# A nanobody against HesB from Nocardioides plantarum

The target was HesB, an Fe-S cluster assembly protein from Nocardioides plantarum.

Target sequence: MLTLTENASTIVRDITAQPEHTETAGLRIAADGDPSSFTIAPVTGAEPADLVVEQAGATVFLDEGAAEVLDDKILDAAIDDQGRVEFALAHQA

The site spanned the helix bearing Asp14 and Ile15, the strand from Thr39 to Pro42, and the turn and flanking strands from Ile79 to Phe87.

Starting nanobody, 120 residues: QVKLQQSGGGLVQPGGSLRLSCAASESILNVISWGWYRQAPGNQRELVATILSGRLTKYADSVKGRFTISRDNAKNTVYLQMNNLEPGDTAVYYCNLVRWEGPNIQGNYWGQGTQVTVSS

The two are predicted to dock like this:
Amino acid sequence: MLTLTENASTIVRDITAQPEHTETAGLRIAADGDPSSFTIAPVTGAEPADLVVEQAGATVFLDEGAAEVLDDKILDAAIDDQGRVEFALAHQA
Amino acid sequence: QVKLQQSGGGLVQPGGSLRLSCAASESILNVISWGWYRQAPGNQRELVATILSGRLTKYADSVKGRFTISRDNAKNTVYLQMNNLEPGDTAVYYCNLVRWEGPNIQGNYWGQGTQVTVSS
Repeated sequence: MLTLTENASTIVRDITAQPEHTETAGLRIAADGDPSSFTIAPVTGAEPADLVVEQAGATVFLDEGAAEVLDDKILDAAIDDQGRVEFALAHQA
Repeated sequence: QVKLQQSGGGLVQPGGSLRLSCAASESILNVISWGWYRQAPGNQRELVATILSGRLTKYADSVKGRFTISRDNAKNTVYLQMNNLEPGDTAVYYCNLVRWEGPNIQGNYWGQGTQVTVSS
């Protein structure tokens, strides 16, 4: 199962906490026809077949392709020196 | 296309106060971060204060307790209240807005900069 670093959990909580969509919002990661290429966006809720990952108050939705590929990964995130969110993946030990 | 218009700034004595404003050209949703960076001559640009989309605030250690960032959604504006200013706060202050514009797409917008000078 995908896990999040402490930094990633904090950032995901923040970017998905929109006033109009607070209760079911999360970060959605979906496969894009290439196992090394994912789409990432905040969404107001999961799609019916999504895997839901909850950790430390952060919610991530994974489509079937992403769920399979990311099962052994750690999601990290940071805000860079230009205010952008950067995501990175690492292997679980 | 978001445009950021900065106002405020200027010359002030040590211990004085200034309020910076940064108005967006449109209503902003899906904000990642909106705040200020500053750059003094010969230095790299550094974070001063920012509001993350969940209304968490982040401040540089050097300004904590003296600066307050706030957001007025009705006016599409963020404010930086700067109190007890010191000569070390002298810099050009830049407003920065980052938001989601689509899957894997983050828009990054900068204001024009405003000079803040703290001198006796």

Numbering runs sequentially along each chain, not by an antibody scheme. All structures and outcomes were computed, and none came from an assay. Each design was compared with the best so far, called the reference.

## CDR3 and CDR2 at the turn, helix and strand

The p.Asn108Val variant showed greatly improved predicted binding and became the reference. The starting nanobody had no reliable pose, whereas Val108 in CDR3 packed against the target's Gln82 and Arg84. A compact nonpolar group probably suited the aliphatic stems of those side chains.

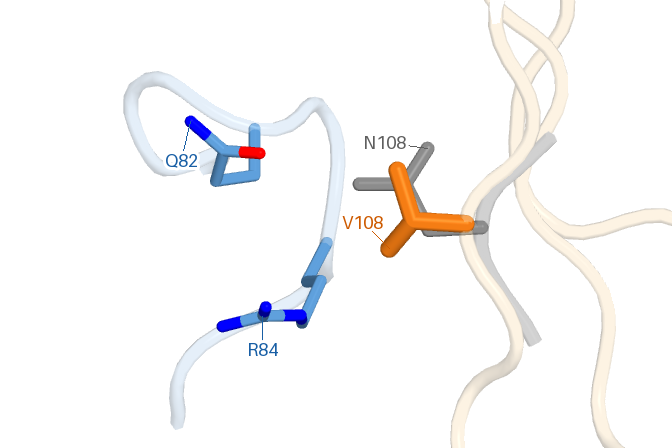
The p.Asn108Val change beside target Gln82 and Arg84, with the old side chain gray, the new one orange and target residues blue. Each close-up shows one of several predicted models, with close polar atoms joined by dashes; the description keeps to bonds found in a majority of the models.

Relative to the reference, p.Gly54Ser/p.Val108Tyr was predicted to bind far worse. No dependable pose remained. The backbone of Gly54 in CDR2 had hydrogen-bonded to the target's Asp14, and Val108 had lain against the turn. Either site might have resented added bulk.

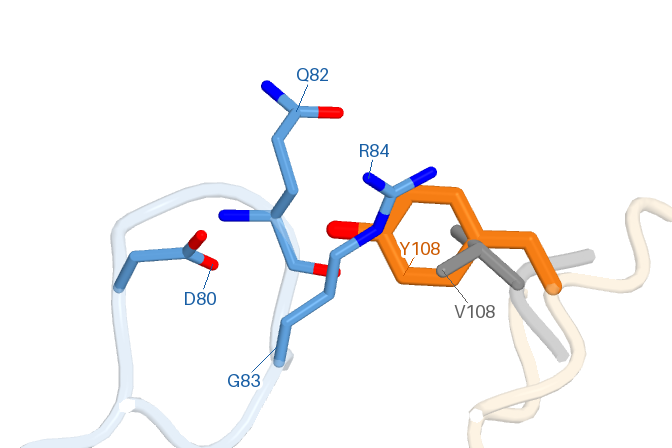
The p.Val108Tyr change with target Asp80, Gln82, Gly83 and Arg84.

For p.Gly54Lys/p.Asn104Ser, the predicted outcome was a loss of affinity. Lys54 reached target residues Ala17 to Pro19 but lost glycine's backbone-to-backbone bond with Asp14. In CDR3, Ser104 kept the bonds to the target's Ile40 but lacked asparagine's bond to Phe38 and its packing on Thr39. Either loss could have mattered.

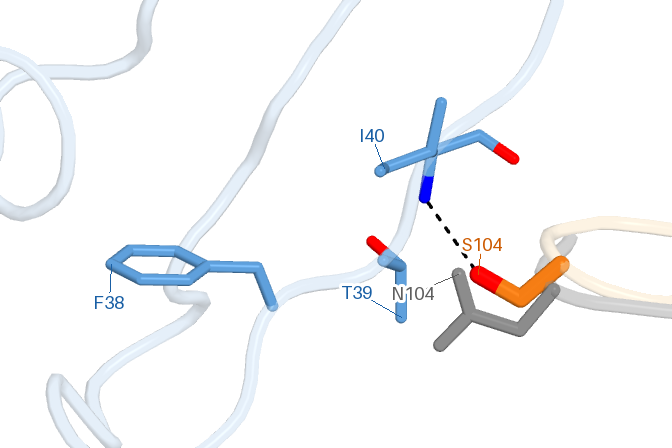
The p.Asn104Ser change with target Phe38, Thr39 and Ile40.

The p.Leu56Tyr/p.Asn104Met design was a large predicted setback, and the model could not place it with confidence. Leu56 in CDR2 had rested on the target's Thr10 and Asp14. Methionine could not reproduce Asn104's side-chain hydrogen bonds, although tyrosine may also have crowded the helix.

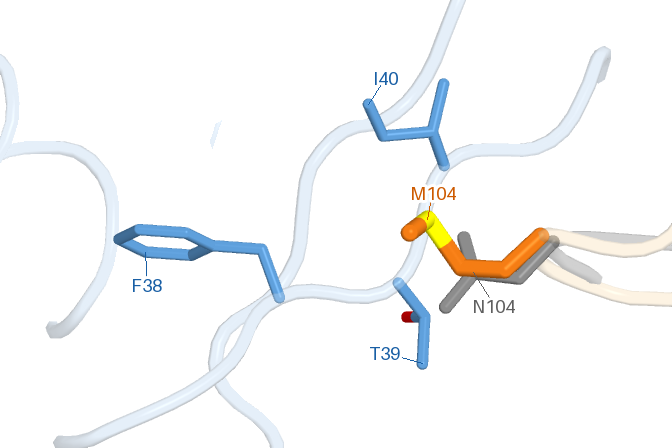
The p.Asn104Met change with target Phe38, Thr39 and Ile40.

Against p.Asn96Tyr, the reference was expected to remain much the better binder. Asn96, at the base of CDR3, had hydrogen-bonded to the backbone of the target's Gln82, and tyrosine alone was enough to unsettle the pose. The ring was probably too large for that close polar contact.

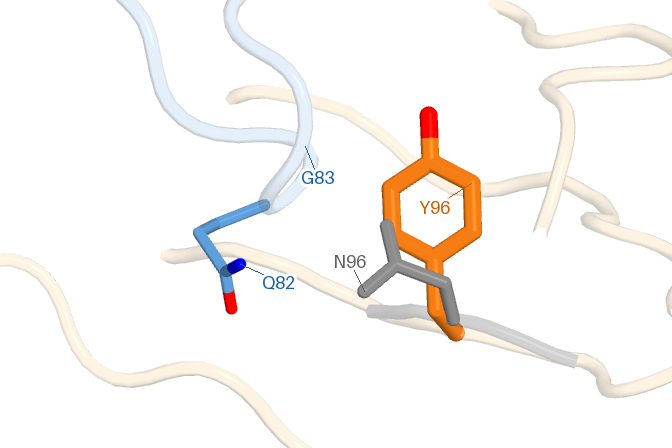
The p.Asn96Tyr change with target Gln82 and Gly83.

## CDR1 and the tryptophan of CDR3

When p.Leu29Ser/p.Asn30Leu went into the binder, predicted affinity rose, and both changes were kept. Neither CDR1 position had made a steady contact. Now Ser29 grazed the target's Glu20, while Leu30 packed on Gln18 and bonded to it through its own backbone. The binder's Trp100 also reached target Leu27, so the benefit may have been partly indirect.

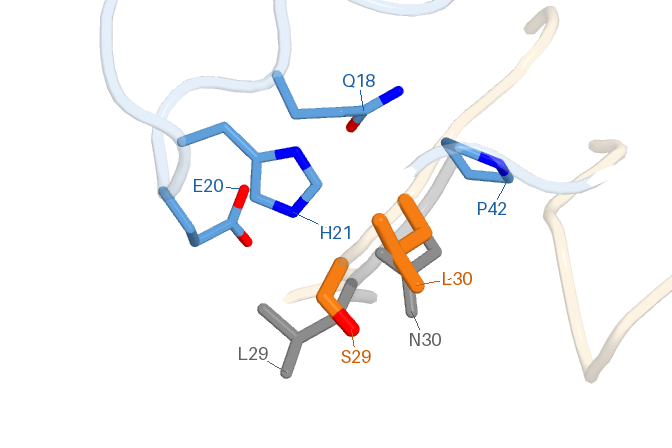
The p.Leu29Ser/p.Asn30Leu changes with target Gln18, Glu20, His21 and Pro42.

The p.Trp100Thr variant showed sharply reduced binding in the model. This CDR3 tryptophan had covered the target's Leu27, Ile40 and Pro42, whereas threonine made no lasting contact, and CDR1 let go of Gln18. That hydrophobic patch apparently needed a broad side chain to bury it.

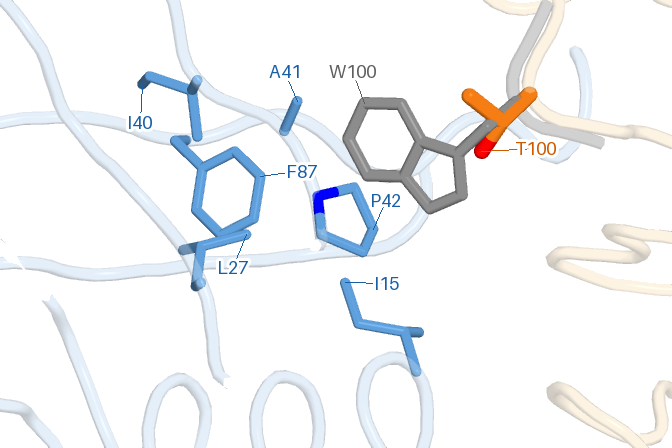
The p.Trp100Thr change with target Ile15, Leu27, Ile40, Ala41, Pro42 and Phe87.

## CDR2 along the helix

Compared with the reference, p.Ser53Tyr/p.Leu56Tyr was expected to bind far worse. Ser53 had hydrogen-bonded to the target's Asp14 and Gln18, and Leu56 had lain on the helix. With two rings there, no credible pose emerged. Tyr56 had now appeared in two such designs, though never alone.

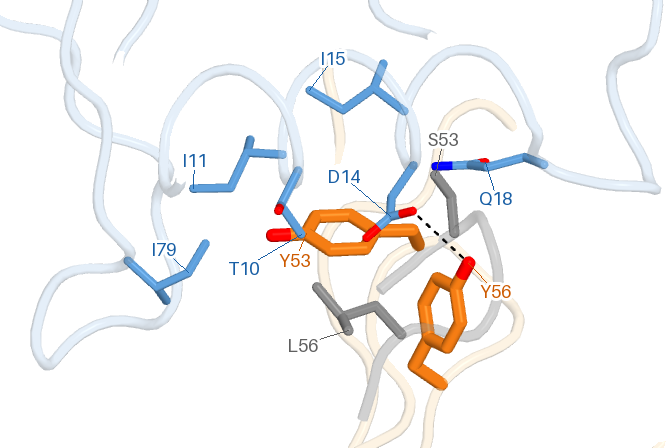
The p.Ser53Tyr/p.Leu56Tyr changes with target Thr10, Ile11, Asp14, Ile15, Gln18 and Ile79.

For p.Arg55Gly, the prediction was a gain of affinity, making it the new reference. Arginine had bonded to the target's Asp14 only through its backbone, and glycine kept that bond. The binder's Ile32 and Trp100 gained packing on target Val85. Glycine may have eased the CDR2 turn and let neighbouring loops settle.

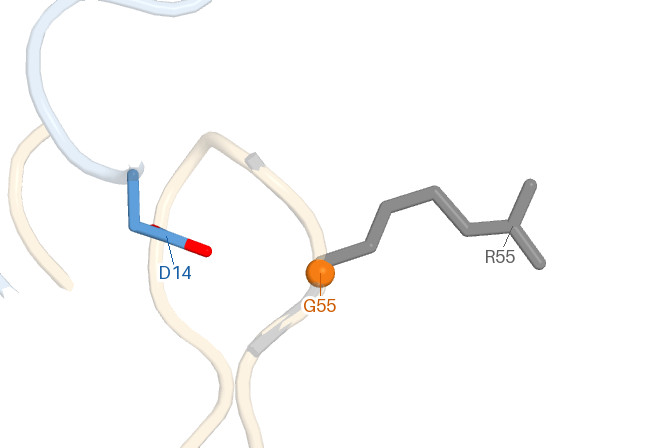
The p.Arg55Gly change with target Asp14.

The p.Leu30Ile/p.Gly54Met design amounted to a large computed setback. Position 30, by then peripheral, merely traded one glancing contact for another. Met54 packed on the target's Ala17 but, like lysine, lost the backbone-to-backbone bond with Asp14, and Gly55 lost its bond too. A side chain at 54 plausibly distorted the turn, though this was never tested in isolation.

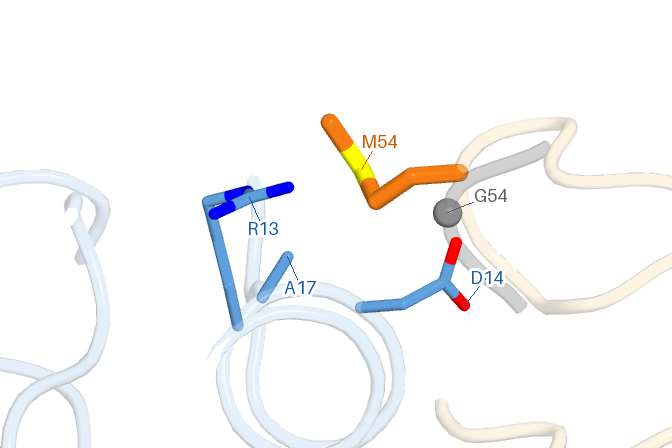
The p.Gly54Met change with target Arg13, Asp14 and Ala17.

## The loops and framework around the target's strands

With p.Ile32Tyr/p.Leu52Thr, the reference was predicted to stay far ahead. Tyr32 in CDR1 still packed on the target's Val85. Thr52 in CDR2 added a hydrogen bond to Asp14 but gave up leucine's packing on Ile79. The binder's Ser33 and framework Tyr37 lost their bonds to the target's Gly83 backbone, suggesting a poorer fit at the turn.

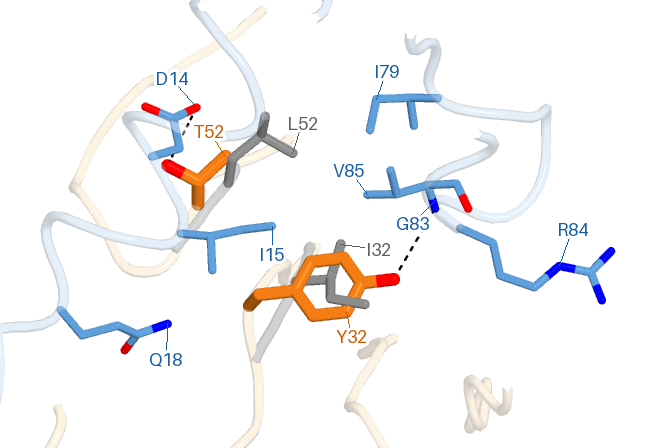
The p.Ile32Tyr/p.Leu52Thr changes with target Asp14, Ile15, Gln18, Ile79, Gly83, Arg84 and Val85.

When p.Leu30Asn/p.Val98Tyr was introduced, modelled affinity fell. Asn30 lost leucine's faint contacts. Tyr98 in CDR3 kept valine's packing on the target's Gly83 and Arg84 and added a bond to the Gln82 backbone. However, the pose shifted and the same Gly83 bonds broke, perhaps to accommodate the ring.

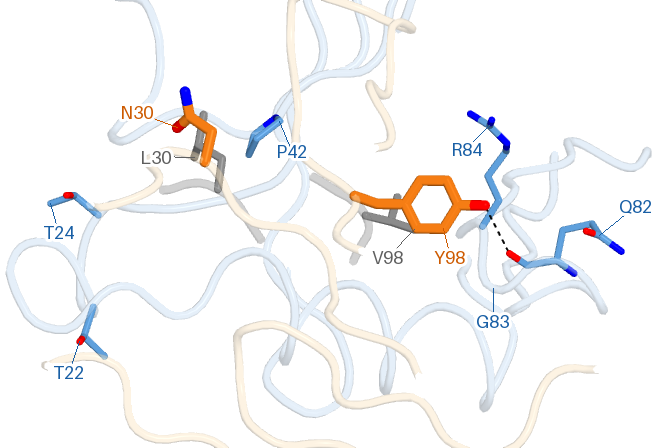
The p.Leu30Asn/p.Val98Tyr changes with target Thr22, Thr24, Pro42, Gln82, Gly83 and Arg84.

The p.Asn104Leu variant showed much weaker predicted binding. Leucine packed on the target's Thr39 and Ile40 and kept the main-chain pairing, but could not make the amide's bonds to the Phe38 and Ile40 backbone. This single change suggested that those bonds were worth more than extra packing, consistent with the serine and methionine designs.

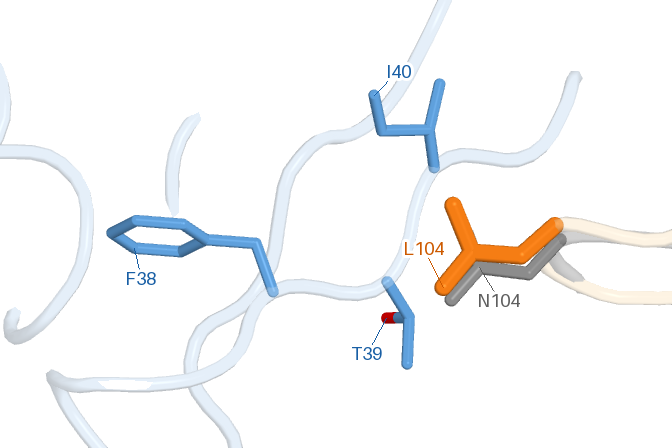
The p.Asn104Leu change with target Phe38, Thr39 and Ile40.

Relative to the reference, p.Leu30Gln/p.Ile32Tyr was computed to bind far worse. Gln30 found no steady partner, while Tyr32 touched the target's Ile15 as well as Val85. The binder's Ser53 lost bonds to Asp14 and Ile15, so the ring may have nudged CDR2 off the helix, although the two changes could not be separated.

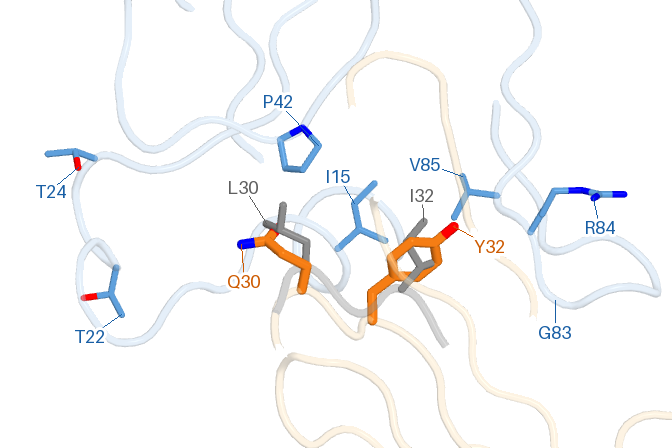
The p.Leu30Gln/p.Ile32Tyr changes with target Ile15, Thr22, Thr24, Pro42, Gly83, Arg84 and Val85.

## CDR2 between the helix and Ile79

For p.Trp34Arg/p.Lys58Ile, the expected outcome was a gain of affinity, and both changes were carried forward. Position 34 in CDR1 made no steady contact before or after. In CDR2, Ile58 packed on the target's Ile79, which lysine had not engaged. That hydrophobic pairing was the likelier cause, but it was not isolated, and other contacts came and went.

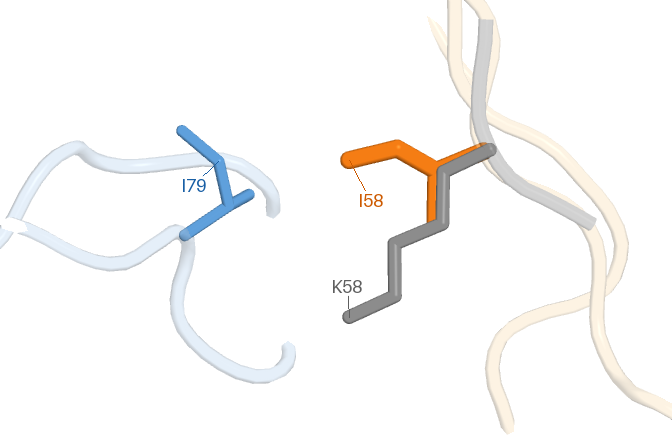
The p.Lys58Ile change with target Ile79.

The p.Ile28Val/p.Ser53Arg design was predicted to be about neutral, so the reference stood. Position 28 in CDR1 stayed out of the interface. Serine's bonds to the target's Asp14 and Ile15 backbone gave way to a main-chain bond to Asp14, packing on Ile15 and a bond to the Ala17 backbone. The binder's Leu56 lost its packing on Asp14, and these exchanges seemingly balanced.

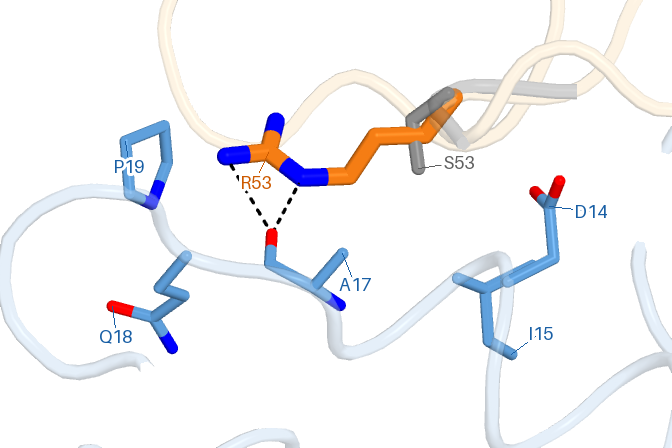
The p.Ser53Arg change with target Asp14, Ile15, Ala17, Gln18 and Pro19.

## The complex and its preferences

The best design carried p.Leu29Ser/p.Asn30Leu/p.Trp34Arg/p.Arg55Gly/p.Lys58Ile/p.Asn108Val. It had a confidently modelled interface and was predicted to bind far better than the start.

Final sequence: QVKLQQSGGGLVQPGGSLRLSCAASESISLVISRGWYRQAPGNQRELVATILSGGLTIYADSVKGRFTISRDNAKNTVYLQMNNLEPGDTAVYYCNLVRWEGPNIQGVYWGQGTQVTVSS

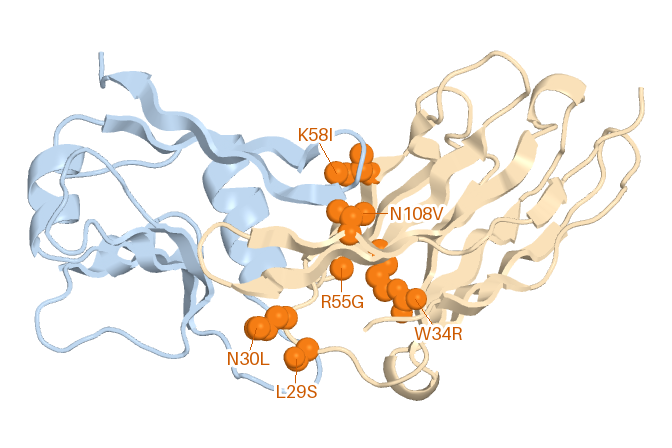
The final complex, with the target pale blue, the binder pale orange and side chains differing from the start as orange spheres.

At the target's helix, the predictions favored a CDR2 that presented its backbone to Asp14, with glycines at 54 and 55, flanked by Leu52 and Leu56. Position 53 accepted serine or arginine, and aliphatic residues at 52 and 58 suited the target's Ile79.

Along the target's strand, they favored a large aromatic at binder position 100 over Leu27 and Pro42, and asparagine at 104 to bond with the Phe38 and Ile40 backbone. At the target's turn, the binder's Ser33, Tyr37 and Asn96 supplied hydrogen bonds to the Gln82 and Gly83 backbone, while compact valines at 98 and 108 packed on Arg84.

The clearest things to avoid, in these predictions, were shrinking the binder's Trp100 and replacing Asn96 or Asn104 with bulkier, less polar residues. Side chains at 54 and tyrosines at 32, 53, 56, 98 or 108 also accompanied losses, but only in paired changes, so that warning was less certain.